# Substitutions in a nanobody against a Thermus RelE/ParE family toxin

The target was a type II toxin-antitoxin system RelE/ParE family toxin from Thermus, possibly a single domain of it, and the binder was a 122-residue nanobody.

Target sequence: MSSAPSSWTIRRKPSFAKDLKRLAKSLYKSDRQREEFLKVLFSFVEVLERHGPSSPLLDAEVMTGGLAPEGHKLYKFYLRPPHTRGASGQMRVLALVNETDQTVDLLMAYTHADYPKQPHPREIRERIEEGGDR

Starting nanobody: QVQLVESGGGLVQAGGSLRLSCAASGSVTKIREAGWYRQAPGKQRELVAVIDKYGDTNYADSVEGRSTISSDNAKNTVYLQLSSLKPEDTAVYYCNADFRISPGSPSVGDYWGQGTQVTVSS

Structure prediction before any mutation:
């Protein structure tokens, strides 16, 4: 039997939860499509918990550039919300990862309809520094 | 050491065209996401155009229909073609790009150029 599964602790910043609520409302008009969207997000979190942020099941980049605190890495995950086209289908999730502690703090969710490439570094820093998780 | 080098700015008459280039120097491999931004005097920096690793593009409303962003991974270069230029397009144009730092690495560098001046006279 393989070793016990490595488990990652996934935390959500308060503003991340607000991002998901906003995106569900802006991308979809039906409750059914919003449920499909949430299932995509749930599956993403399950992969993070079970396999970690470097899993080949995830489409990710590690951002360099000095925003990540000591001992952390800033990850950008590429997701595609269902039933979307163009900029709305270009969803990104930013997360702060501590590999030593095996934790992932979900910071921001956005699409290119919100930010054509990515949020300003000041906004990302504010999310990193935001207290609490849910 | 990786640097983004912008070129192609200058003075141009209204109605004219320019092609801006942003080339990475140093050991980088692939463009992952890139954008062009501009900042006019007294204004906040604003996005002009973006291209992602899938080749999908987005444009600010102010340049939609008269600009084209593209990338050439073989040259590690991002281009912005601007046409039908207006005096309102006068600004310093900055390139921003995420490059994969080395083959096989998940790491990307988030880099900015120094800016290139575009001045559109009437």

The site comprised the target's strand residues D59–M63, K73, K76, Y78 and R92, the helical A87, and loop residues including P53–P56, L58, T64, R80, Q90, H112 and P116–Q118. All structures and binding effects were computed, not measured. Numbering is sequential along each chain, and every substitution was made in the nanobody, on the best design so far, called the reference. The starting design could not be placed on the target with confidence.

## 1. N58Q

The first round lengthened the amide at CDR2 position 58, whose contacts were unknown. Computationally, the binder carrying N58Q compared unfavorably with the reference. Its placement also remained uncertain, leaving no structural explanation.

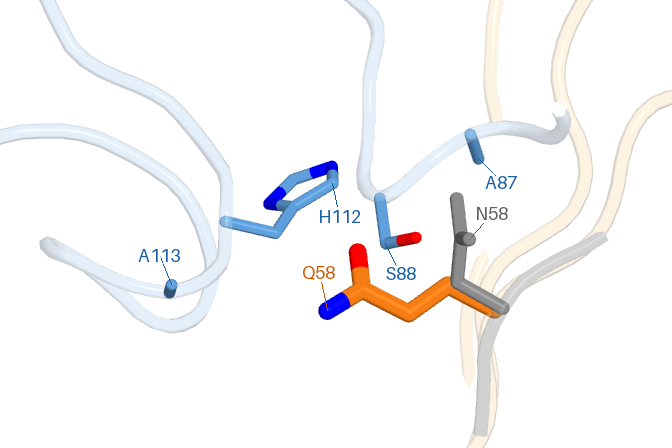
N58Q near target A87, S88, H112 and A113, the old binder laid onto the new pose, with the old side chain gray, the new one orange and target residues blue. Dashes in these pictures mark polar contacts in a single prediction; the discussion ignores those that don't recur across predictions.

## 2. S107G

S107G removed the side chain of a CDR3 serine with no established partners. The substitution was predicted to undermine the interaction. Glycine may have loosened the loop, but no reliable pose was available to check this.

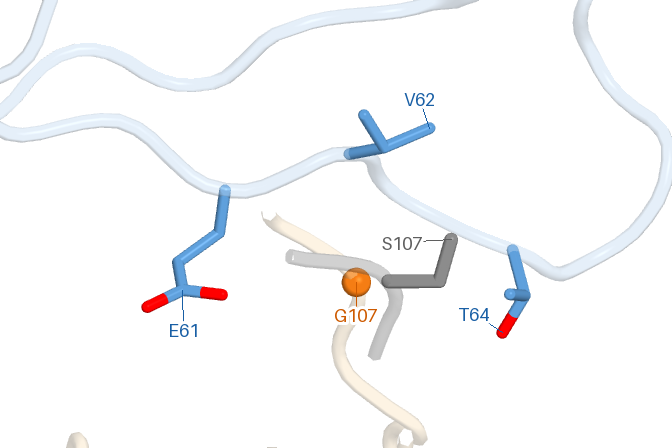
S107G with target E61, V62 and T64.

## 3. Y54G

Y54G deleted an aromatic ring from CDR2, again at a position with unknown contacts. I read the prediction as a loss for binding. The variant's position was unresolved, so the cause remained open.

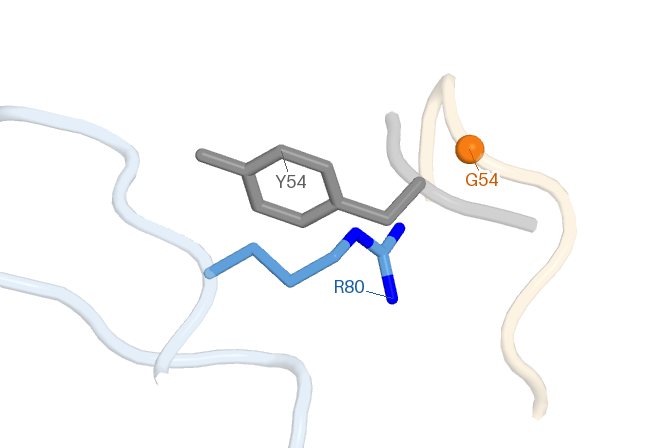
Y54G near target R80, the old binder laid onto the new pose.

## 4. P106M and V108N

In CDR3, a rigid proline became methionine and a valine became polar asparagine; neither had assignable contacts. By the model's reckoning, this variant was a weaker binder than the reference. No dependable complex emerged, and the two effects could not be separated.

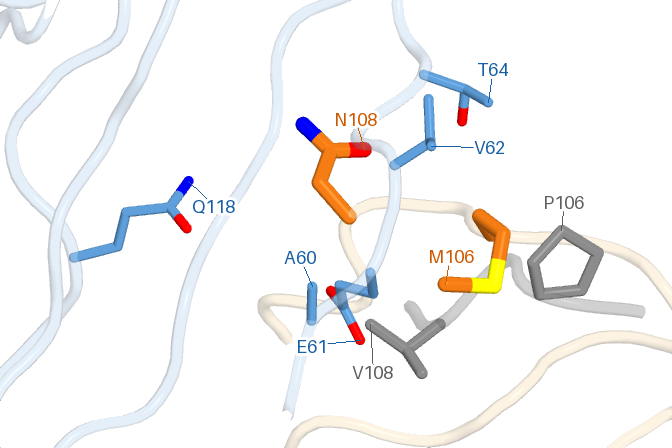
P106M and V108N near target A60, E61, V62, T64 and Q118, the old binder laid onto the new pose.

## 5. D110L

D110L exchanged a CDR3 carboxylate of undetermined role for a hydrophobic group. The prediction was a worse binder. The charge may have been useful, although the still uncertain pose could not show how.

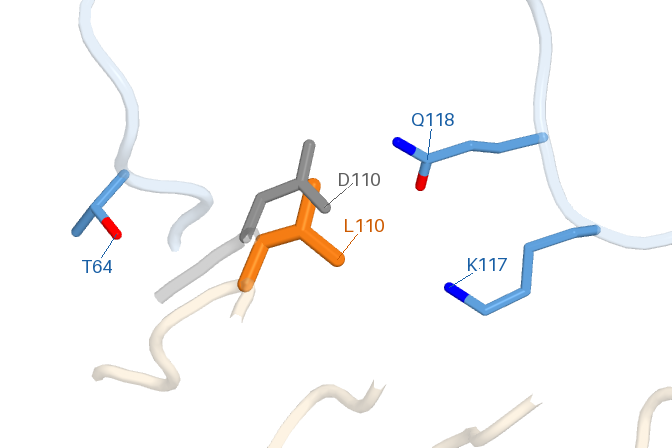
D110L with target T64, K117 and Q118.

## 6. D52Y and V108M

This round enlarged CDR2 D52 and CDR3 V108, whose partners were likewise unknown. In the computation, the double variant bound less favorably than the reference. It too lacked a credible placement, and neither substitution could be singled out. The starting design remained the reference.

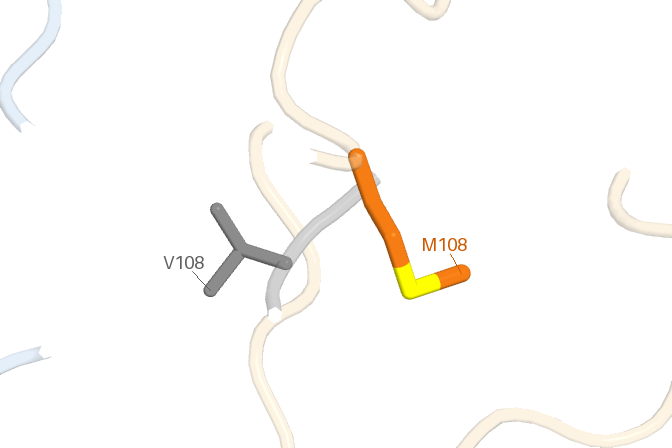
V108M, the old binder laid onto the new pose, with no target residue close enough to be drawn.

## 7. E33D and P106R

E33D shortened a CDR1 acid, while P106R replaced the CDR3 proline with a long cation. Neither old residue had defined contacts. Together they greatly reinforced the predicted interaction, and the variant became the reference.

A defined pose now appeared. D33 formed a salt bridge with target K76, hydrogen-bonded to Y78 and rested against Y78 and K117. R106 hydrogen-bonded to the backbone of target P53 and S55, and its main chain paired with that of V62. The shorter acid plausibly fitted this basic patch better, and removing proline freed a backbone NH for hydrogen bonding, but the credit could not be divided.

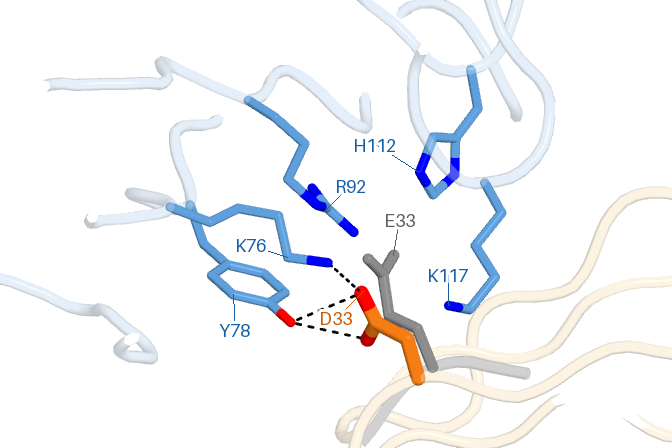
E33D with target K76, Y78, R92, H112 and K117.

## 8. N96H

N96H altered a CDR3 asparagine that lay against target K117 and hydrogen-bonded to it. I took the computed result as a large loss for binding. The pose was no longer trustworthy, perhaps because the bulkier ring could not reproduce the amide's fit beside the lysine.

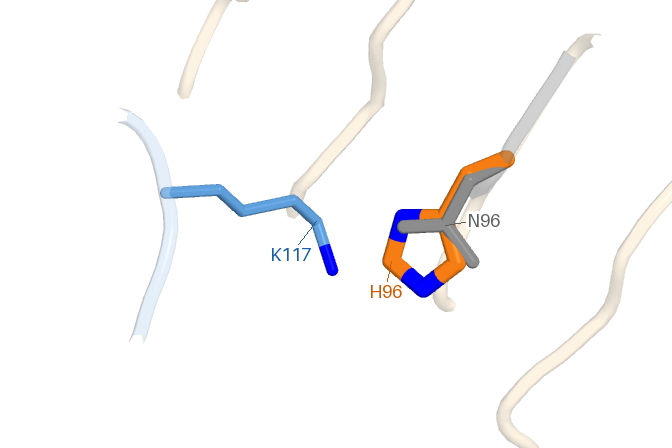
N96H beside target K117, the variant laid onto the earlier design's pose.

## 9. K53R

K53R kept the charge of a CDR2 lysine that formed salt bridges with target D59 and E61 and leaned on Y78. The model rated the variant a far weaker binder than the reference. Confidence in the pose vanished, suggesting that the broad guanidinium group fitted poorly where lysine's compact amine had sat.

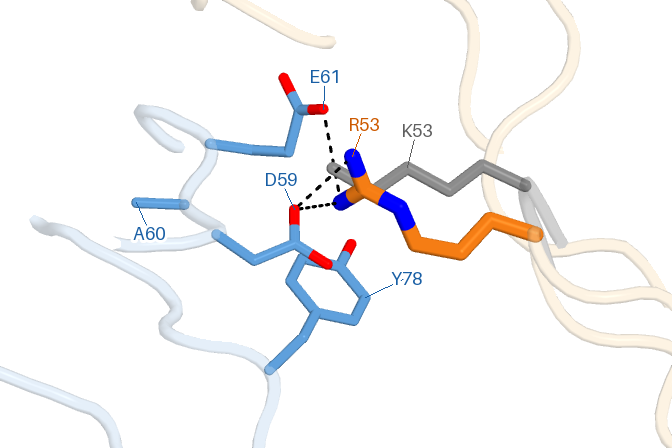
K53R with target D59, A60, E61 and Y78.

## 10. K53R and S107Q

The same substitution at the lysine bridging target D59 and E61 was paired with S107Q, at a serine that only grazed V62 and T64. The computed verdict was a much worse binder. The variant could not be placed reliably; since K53R alone had done the same, little could be learned about glutamine.

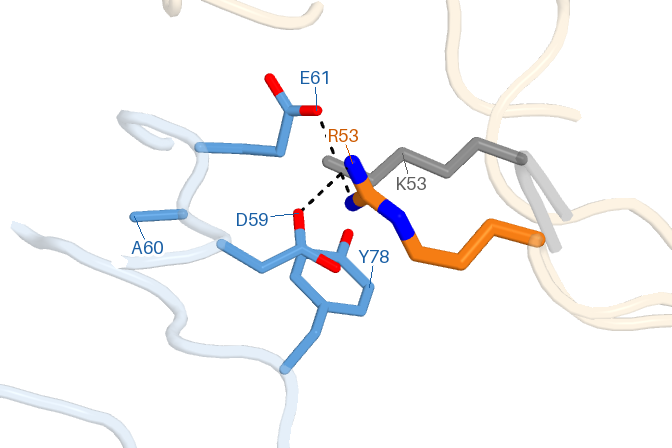
K53R with target D59, A60, E61 and Y78.

## 11. S107E

S107E put a longer, acidic side chain where serine brushed target V62 and T64. Computationally, the variant bound more favorably than the reference and replaced it. E107 settled against V62 and T64 and formed a salt bridge with K73. Glutamate probably helped by covering nearby surface with its methylene groups while reaching a charge too distant for serine.

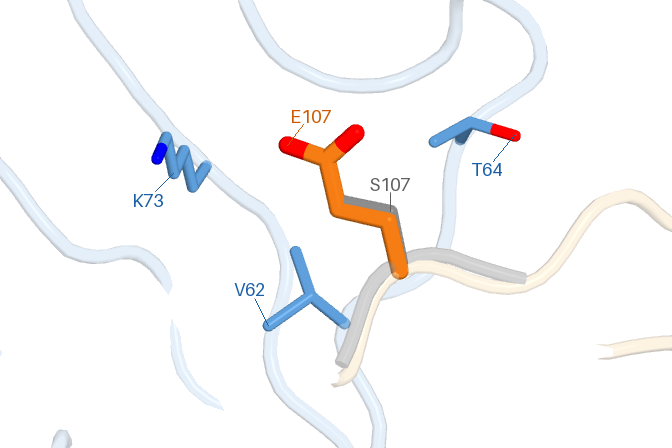
S107E with target V62, T64 and K73.

## 12. R106E

R106E reversed the charge of a residue that, in the new reference, hydrogen-bonded to the backbone of target S55 and L58 and paired main chains with V62. The modelled interaction was severely undermined.

E106 kept only the V62 bond. Elsewhere, binder D33 gained a salt bridge with target R92, and binder N58 lost its hydrogen bond to Q90. A carboxylate cannot donate hydrogen bonds to backbone carbonyls, so the arginine side chain itself appeared to matter, beyond the mere absence of proline.

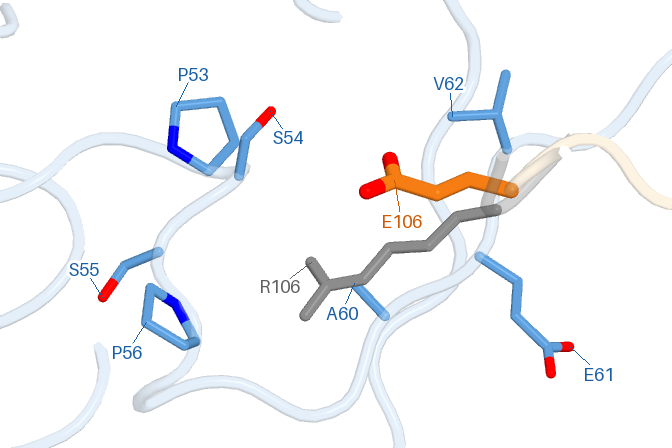
R106E with target P53, S54, S55, P56, A60, E61 and V62.

## 13. N58G and V108P

Binder N58, replaced here by glycine, contacted target A87 and hydrogen-bonded to Q90 and H112. V108, replaced by proline, lay against E61 and made main-chain hydrogen bonds with V62 and T64. I read the pair as a large predicted loss. The pose became uncertain. Glycine removed the amide and proline removed a backbone donor, so either could have been responsible.

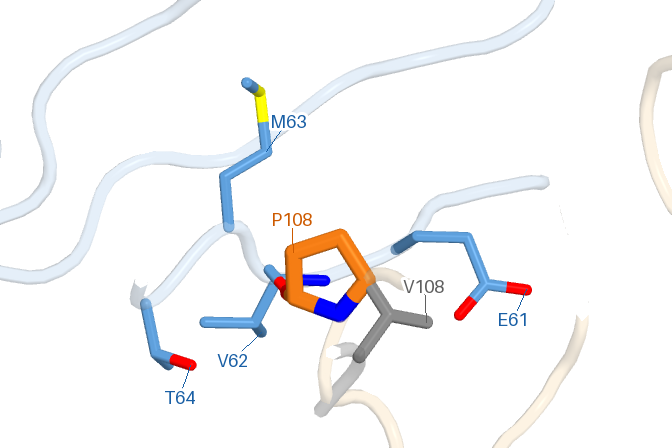
V108P with target E61, V62, M63 and T64.

## 14. D33K and V50W

D33K reversed the charge engaging target K76, beside Y78 and K117, while V50W enlarged a CDR2 valine resting on P116 and K117. By the model's reckoning, the variant bound far more weakly than the reference. No reliable placement survived. Repulsion between lysines and crowding by tryptophan were both plausible, but neither was tested alone.

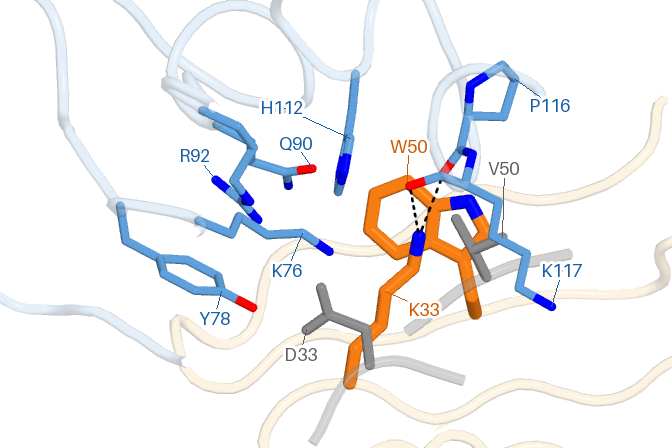
D33K and V50W with target K76, Y78, Q90, R92, H112, P116 and K117.

## 15. E107P

E107P replaced the glutamate that covered target V62 and T64 and paired with K73. The prediction was a much worse binder, whose pose was unresolved. Proline removed the charge and probably also distorted the segment whose flanking residues bonded to the target's backbone.

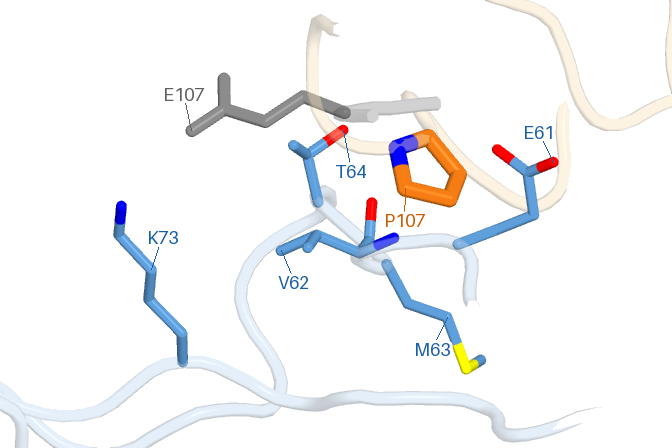
E107P near target E61, V62, M63, T64 and K73, the variant laid onto the earlier design's pose.

## 16. R32N and Y54Q

Amides replaced CDR1 R32, which lay along target E61 in a salt bridge, and CDR2 Y54, which contacted and hydrogen-bonded to D59. In the computation, this binder compared very unfavorably with the reference.

N32 still touched E61 without the salt bridge, and Q54 only skimmed D59 and R80. Binder R106 shifted its hydrogen bonding from the backbone of target L58 to that of S54, against which it now rested. A looser hold on the acidic strand was the likely cause, with each substitution's share unknown.

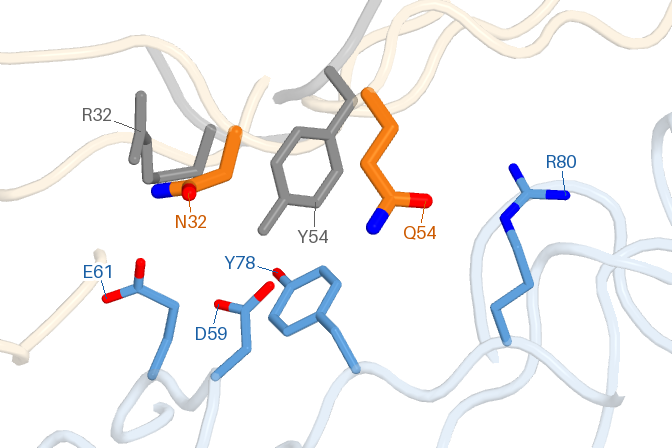
R32N and Y54Q with target D59, E61, Y78 and R80.

## 17. D52M and D56N

This round neutralized CDR2 D52, which paired with target R92, and D56, which paired with R80 and rested on Q90. The substitutions were predicted to undermine the interaction greatly.

M52 lay against target H112, N56 made only marginal contact with Q90, and binder R106 gained contact with A60. Both salt bridges were gone, and the new packing apparently could not compensate, although neither loss was isolated.

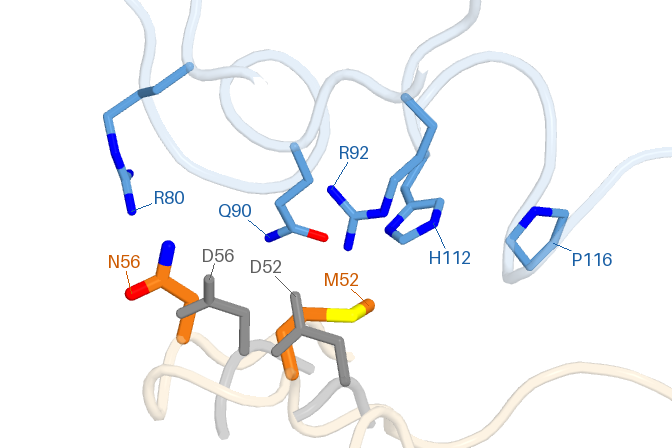
D52M and D56N with target R80, Q90, R92, H112 and P116.

## What the target wants from a binder

The best design came from round 11 and carried E33D, P106R and S107E. It was predicted to bind far better than the start, with a moderately confident interface.

Final nanobody: QVQLVESGGGLVQAGGSLRLSCAASGSVTKIRDAGWYRQAPGKQRELVAVIDKYGDTNYADSVEGRSTISSDNAKNTVYLQLSSLKPEDTAVYYCNADFRISPGSREVGDYWGQGTQVTVSS

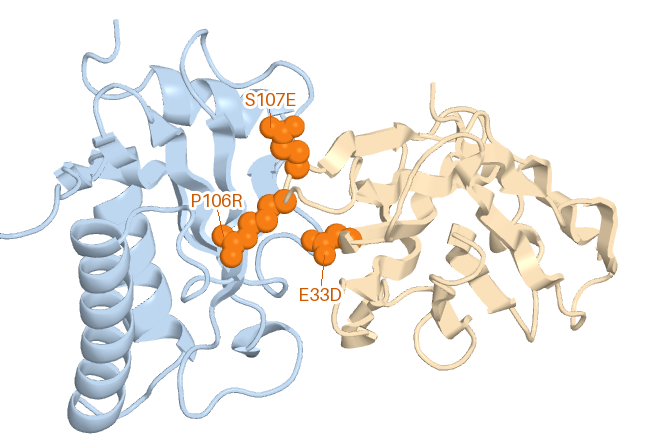
The final complex, with the target pale blue, the binder pale orange and side chains differing from the start as orange spheres.

The predictions favored charge matched patch by patch. The target's acidic D59 and E61 were met by binder R32, K53 and R100, with Y54 hydrogen-bonding to D59. Its basic residues drew acids: binder D33 and D98 at K76, D98 and D110 at K117, D52 at R92, D56 at R80 and E107 at K73. Binder L47 and V50 supplied hydrophobic contact with P116, while the amides N58 and N96 provided hydrogen bonds.

In CDR3, the model favored arginine at 106 for the target's loop carbonyls, glutamate at 107, and a backbone at 106–108 free to pair with target V62 and T64. Single substitutions gave the clearest warnings, against arginine at 53, histidine at 96, glutamate at 106 and proline at 107, and, before a pose was defined, against glutamine at 58, glycine at 54 or 107 and leucine at 110. Combined substitutions argued more tentatively against removing the charges at 32, 33, 52 and 56, adding bulk at 50, or placing proline at 108.